Side-chain changes in a minibinder against an actinomycete sigma factor

The target is an RNA polymerase sigma factor from Actinomycetes, possibly a single domain of it.

Target sequence: MTVEEFEEFYARTVARLTGQLFVMLGDLHEAQDVVQEAFVRAWSRRRQLDREGRPEAWIRTVAWRLAVSRWRGVRRTADAWRRSGVPPHAEAPGPESVALVEMLRALPLKQRRTLALYYVCDLTVEQIAAETGLAPTTVKTHLVRGRATLSHRLQDPRTEEGPRA

Starting binder sequence: MEEEEENEEEEEEEEEEEEKEKIKKLLAKLKEAKKEVEEIIKELEEEKKGADPKEKIQIEYQMEFLKGLKKMVDKLIKDEEEELKELEED

All structures and binding outcomes here are computed predictions, and none has been measured in an assay.

The first variant is A33Q+E64Q. A33, in the binder's first helix, has no steady target contact, while E64, in the second, rests against the target's A15 and R16. The prediction is that binding stays about the same, so the starting design stands. Q33 hydrogen-bonds to the target's L100 backbone and touches L154, but Q64 keeps only A15. Losing an acid beside an arginine may offset the new bond.

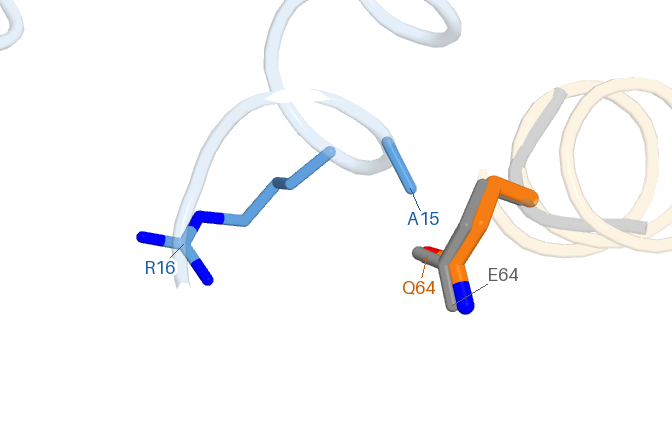
E64Q beside the target's A15 and R16, with the old side chain gray, the new one orange and target residues blue. Throughout, dashed lines are the polar contacts of just the one model drawn; the discussion ignores those that don't recur across predictions.

Next comes L26F+I40V+Q62W. In the first helix, L26 lies against the target's S151, L154 and Q155, and I40 grazes P95 and V98; in the second, Q62 meets P95. The predicted effect on binding is positive, and all three changes are kept. F26 trades the target's Q155 for L150, W62 adds L28, and V40 only brushes V98. The aromatic rings plausibly cover more nonpolar surface, although no change is tested alone.

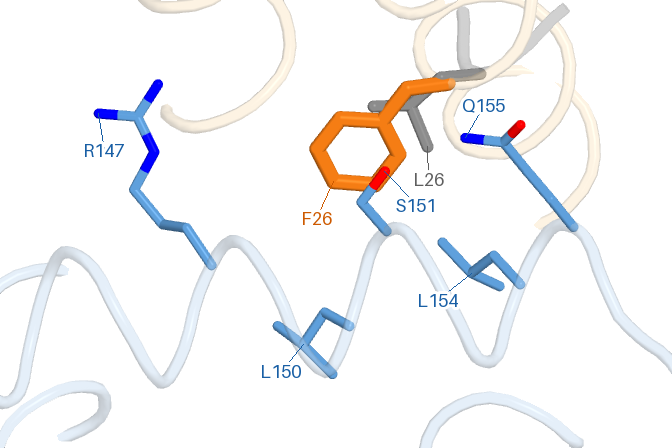
L26F near the target's L150, S151 and L154.

In A33Q+G68Q, A33 again starts without a steady partner, and G68, in the second helix, just reaches the target's V120. With these changes the complex is predicted to form more readily, and both are carried forward. Q33 bonds to the target's L100 backbone and lies against L100 and L154, while Q68 meets G19 and V120. The glutamines probably fill empty space, and replacing glycine may also steady the helix.

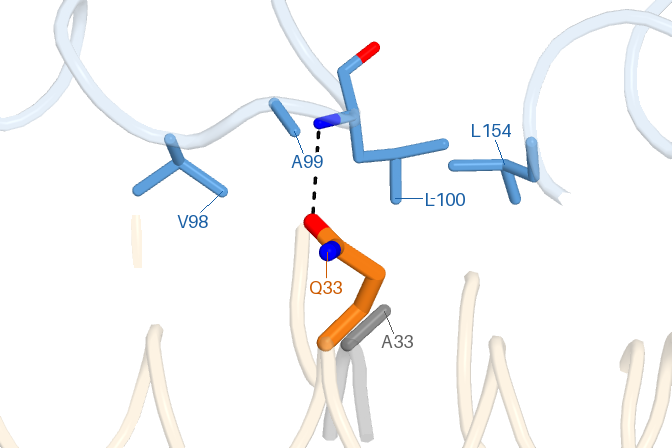
A33Q near the target's A99, L100 and L154.

V40N+Q58I+L69S alters V40, which skims the target's V98, and two second-helix residues: Q58, loosely near the target's L28, H29 and Q32, and L69, which rests on L100. Bearing these changes, the binder is predicted to bind far less strongly, and they are dropped. N40 makes only glancing contact, I58 meets the target's A92, and S69 hardly reaches L100. Exchanging nonpolar side chains for small polar ones likely leaves this hydrophobic stretch poorly covered.

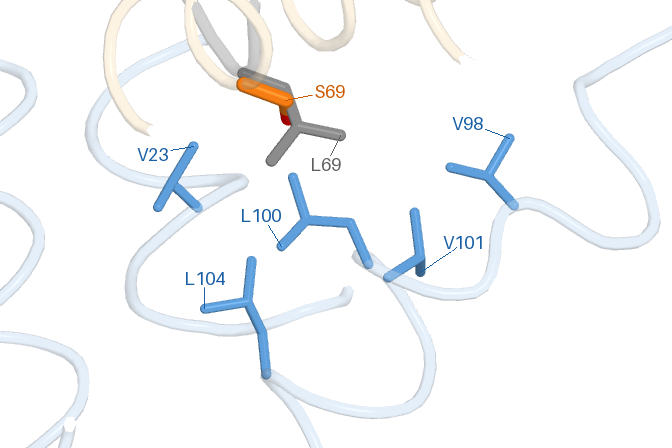
L69S near the target's L100, V101 and L104.

K29F+V40L changes K29, a first-helix neighbor of the target's L154, and V40, still at the edge of V98. Binding is expected to stay about level with the best design so far, which is retained. F29 spreads over the target's A99, L100, M103 and L154, while L40 remains marginal. The binder's Q33 and E36 lose their respective contacts with L154 and V98, so the ring may mostly redistribute the packing.

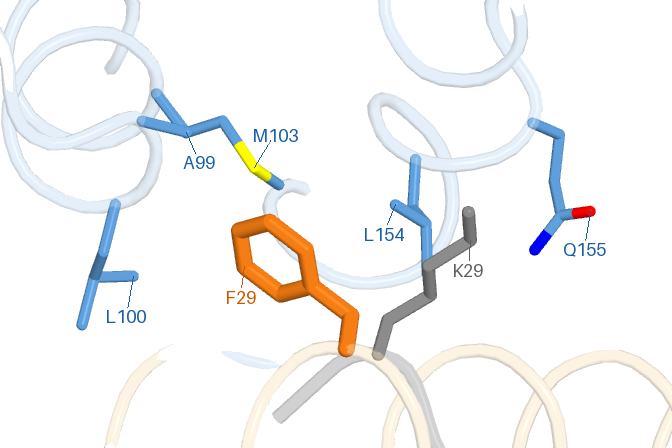
K29F near the target's A99, L100, M103 and L154.

F65V+Q68W acts on the middle of the second helix, where F65 touches the target's F22, V23, P95 and V101, and Q68 touches G19 and V120. The predicted affinity trails that of the best design so far, and the pair is discarded. V65 meets the target's G19, F22 and P95, and W68 adds R16, which the binder's E64 loses. The tryptophan may crowd this spot, or the branched valine may suit the helix poorly.

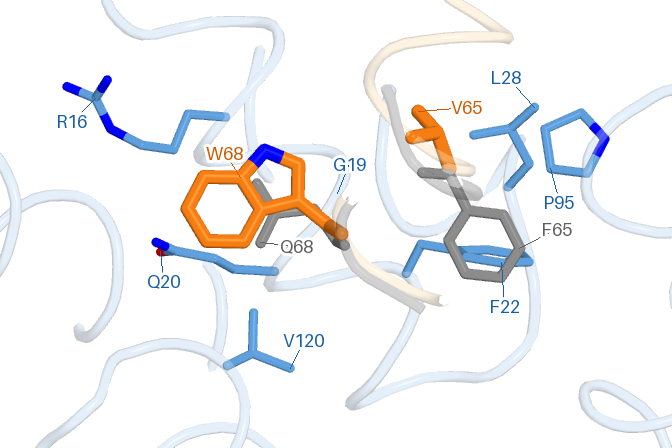
F65V+Q68W near the target's R16, G19, F22, P95 and V120.

E3M+Y61F+F65A combines E3, which has no steady partner near the binder's N-terminus, with Y61, which lies on the target's A15 and T18, and the broadly packed F65. The prediction is that binding strengthens, and all three are adopted. M3 still has no partner, F61 adds the target's V14 and Q32, and A65 touches only F22, which the binder's W62 now also reaches. A large residue at 65 thus appears dispensable, perhaps because alanine lets neighboring rings settle.

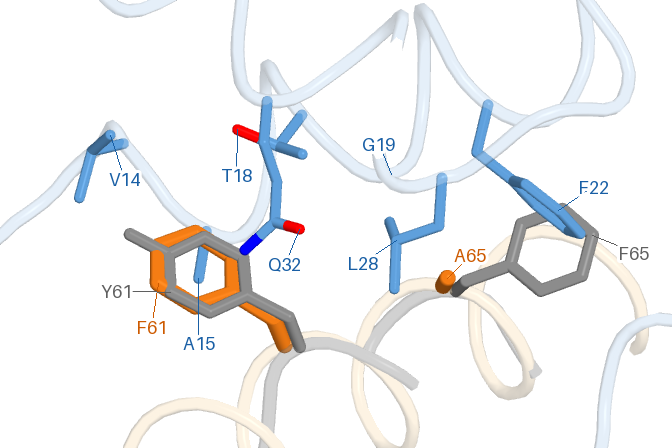
Y61F+F65A near the target's V14, A15, T18, F22 and Q32.

In Q33Y+L66I, Q33 starts against the target's A99, L100 and L154, bonded to the L100 backbone, and L66 in the second helix touches P95. The computed effect on binding is roughly neutral, and neither change is kept. Y33 and I66 have the same packing partners as before. The bond to L100 disappears, but the binder's E36 gains one to the target's A99 backbone, possibly compensating.

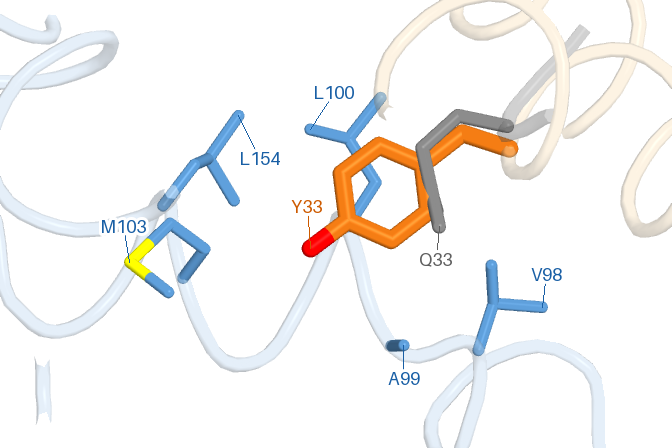
Q33Y near the target's A99, L100 and L154.

K29R+Q33H+E64D replaces K29 on the target's L154, Q33 at A99, L100 and L154, and E64 on A15 and R16. The complex is predicted to form about as readily, so the design stays as it was. R29 adds a hydrogen bond to the target's L154 backbone, H33 gives up L100 and lies on M103 and L154, and the shorter D64 loses R16. These gains and losses may cancel.

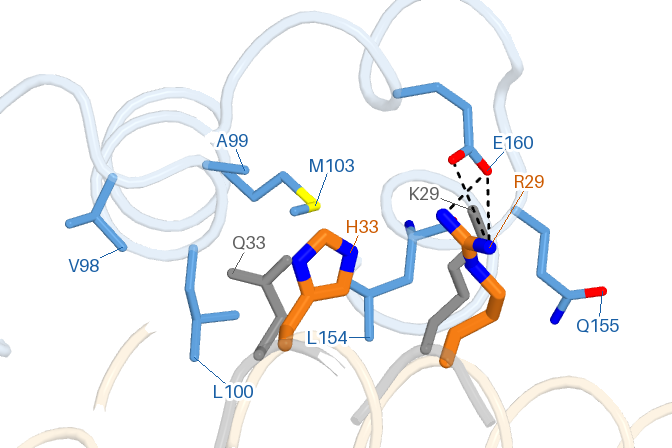
K29R+Q33H near the target's L100, M103 and L154.

Q68N+L76E+E80K lies along the second helix. Q68 touches the target's G19 and V120, L76 lies against Y119 and R147, and E80 forms a salt bridge with R147. This binder is predicted to bind far less strongly and is set aside. The model cannot place it reliably, so its contacts are unknown. Plausibly, E76 puts charge into a packed site while K80 repels the arginine that glutamate attracted.

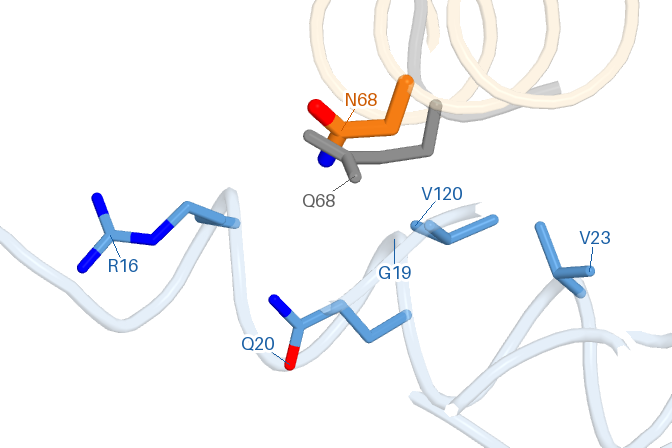
Q68N, laid onto the earlier design's pose, near the target's G19 and V120.

K29E+E36S+L76R changes K29 at the target's L154, E36 in the first helix at V98, and L76 at Y119 and R147. Binding is expected to fall far below that of the best design so far, and nothing is carried forward. No dependable binding arrangement emerges. R76 would bring positive charge beside the target's R147, a likely penalty, though the other changes may contribute.

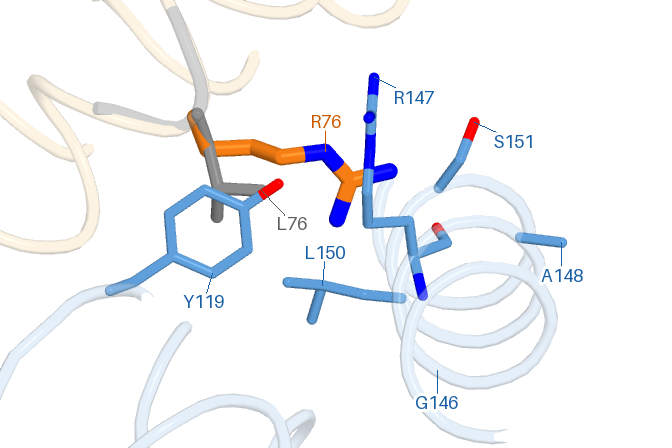
L76R, laid onto the earlier design's pose, near the target's Y119 and R147.

F26L+Q33S shrinks F26, which covers the target's L150, S151 and L154, and Q33, with its bond to the L100 backbone. The predicted affinity about equals that of the best design so far, which remains in place. L26 loses the target's L150, and S33 merely touches L100. The binder's L30, E36 and L69 pick up contacts, suggesting that neighbors can compensate and that neither F26 nor Q33 is essential.

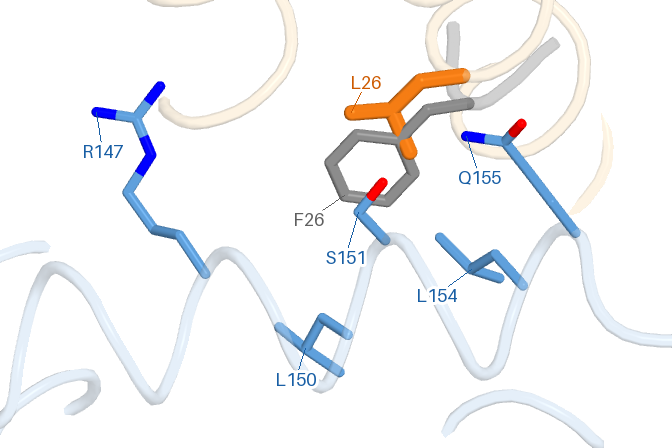
F26L near the target's L150, S151 and L154.

In K75G+L76I, K75 of the second helix starts against the target's Y119, salt-bridged to D122, and L76 against Y119 and R147. The prediction is that binding strengthens, and both changes are kept. G75 loses the bridge and scarcely reaches Y119, I76 keeps the leucine's partners, and the binder's L30 gains the target's L154. Isoleucine may fit more snugly, but the contacts do not explain the gain.

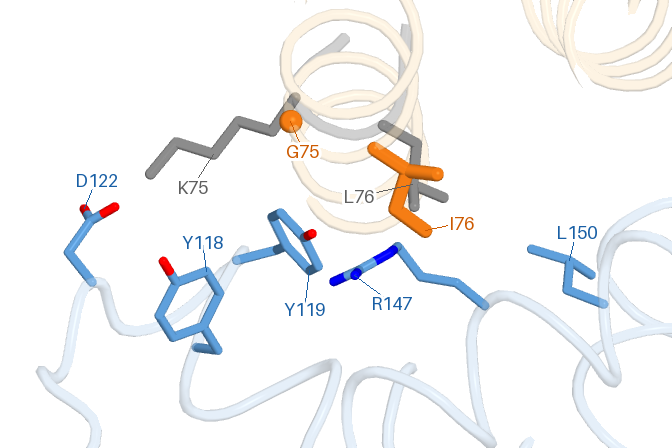
K75G+L76I near the target's Y119, D122 and R147.

K22R+M72L pairs K22, grazing the target's Q155 from the first helix, with M72, set among V23, L104, Y119 and V120 from the second. The predicted effect on binding is about neutral, and the pair is not adopted. R22 stays peripheral, while L72 exchanges the target's V23 for L115 and keeps the rest. This pocket seems to accept either nonpolar side chain.

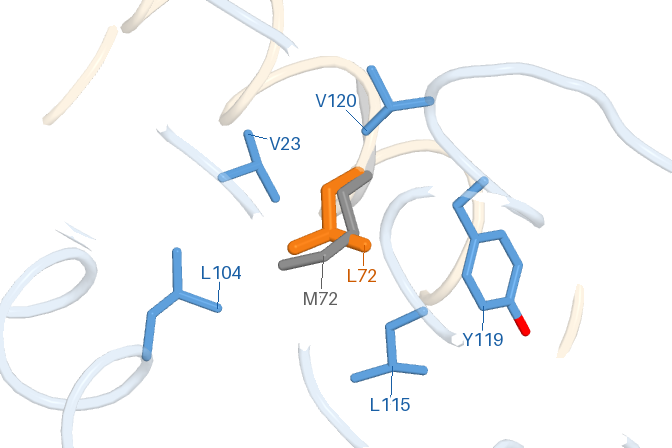
M72L among the target's V23, L104, L115, Y119 and V120.

K22R+W62E changes the same lysine near the target's Q155, along with W62, which spans F22, L28, P95 and E96. The complex is predicted to form about as readily, leaving the best design so far unchanged. R22 hydrogen-bonds to the target's S151, and E62 retains L28 and P95. Either the new bond compensates or the tryptophan contributes less than its size suggests.

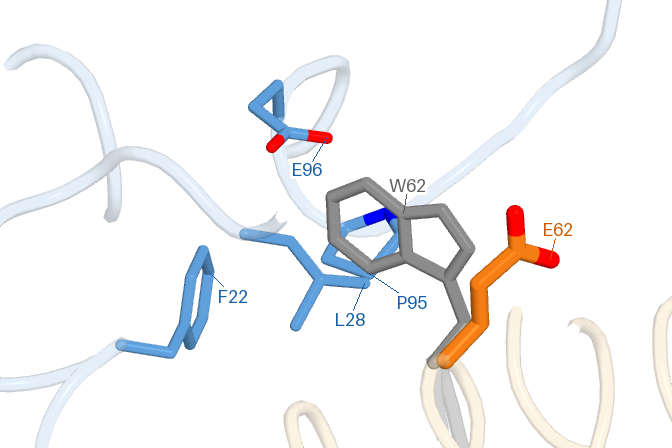
W62E near the target's F22, L28, P95 and E96.

L44W+M72N+D79T involves L44 of the first helix, on the target's P95; M72, in its nonpolar pocket; and D79 of the second helix, hydrogen-bonded to Y119. Bearing these changes, the binder is predicted to bind far less strongly, and they are rejected. Its position on the target is uncertain. Burying a polar amide where methionine and leucine both fit is a likely cost, though a bulky W44 or the loss of D79 could also matter.

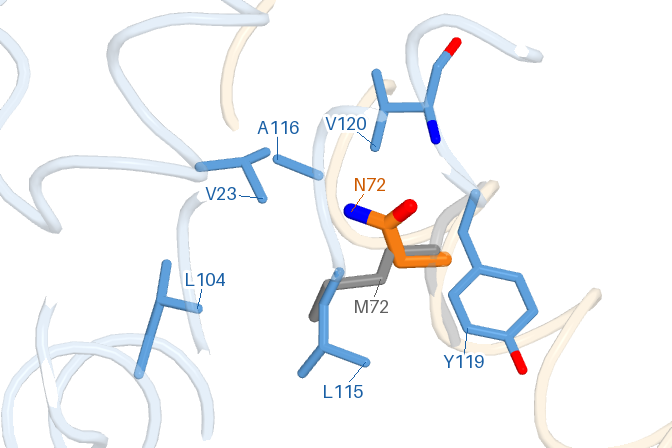
M72N, laid onto the earlier design's pose, among the target's V23, L104, Y119 and V120.

Q33E+F61M+I76R replaces Q33 at the target's L100 and L154, F61 on V14, A15 and T18, and I76 at Y119 and R147. Binding is expected to decrease sharply relative to the best design so far, and the variant is dropped. The model finds no trustworthy placement. Charge at 76 is again suspect, although glutamate also cannot donate the backbone hydrogen bond that Q33 makes, and methionine removes the ring at 61.

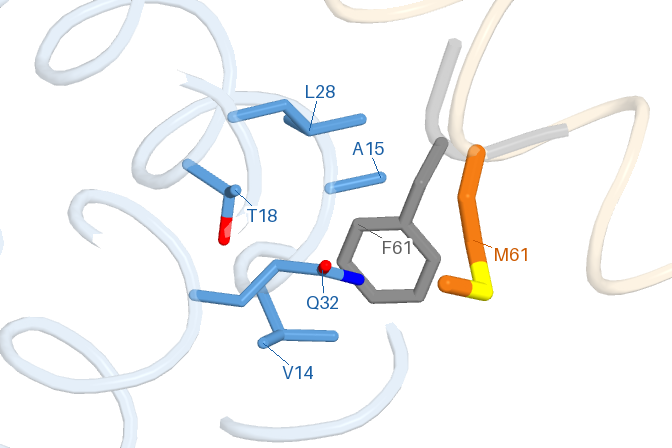
F61M, laid onto the earlier design's pose, near the target's V14, A15 and T18.

The best design overall is therefore the one reached with K75G+L76I, carrying E3M+L26F+A33Q+I40V+Y61F+Q62W+F65A+G68Q+K75G+L76I. Its interface is modelled with confidence, and its predicted binding is far better than that of the starting design.

Final binder sequence: MEMEEENEEEEEEEEEEEEKEKIKKFLAKLKEQKKEVEEVIKELEEEKKGADPKEKIQIEFWMEALKQLKKMVDGIIKDEEEELKELEED

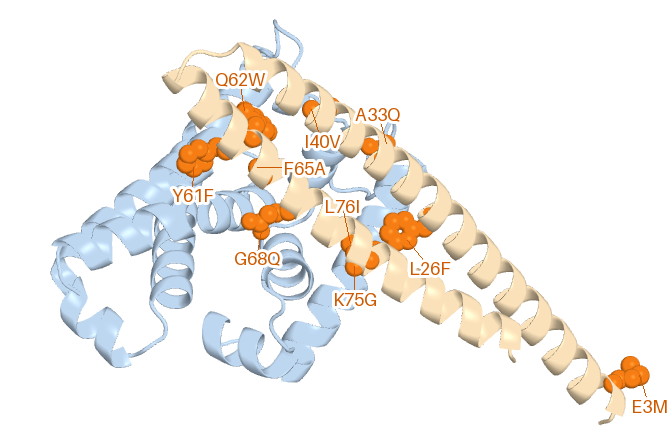
The final complex, with the target pale blue, the binder pale orange and side chains that differ from the start as orange spheres.

Against this target, the predictions favor a largely nonpolar face along the binder's second helix: phenylalanine at 61 on the target's V14, A15 and T18, alanine at 65 by F22, leucine at 69 on L100, methionine or leucine at 72 among L104, Y119 and V120, and isoleucine or leucine at 76 against Y119 and R147. Glutamine suits binder position 68. The polar links retained are the binder's K71 to the target's V120 backbone and D122, D79 to Y119, and E80 to R147. The first helix covers the target's L100 and L154 more flexibly, with phenylalanine or leucine at 26 and several uncharged residues at 33. Binder positions 22, 29 and 62 also tolerate variety.

The predictions disfavor variants with either charge at binder position 76, small polar residues at 69 or 72, lysine at 80, or valine at 65 together with tryptophan at 68. Each of these appears only alongside other changes, so its individual cost is inferred. Overall, they favor matching side-chain size and polarity to each site over simply adding contacts.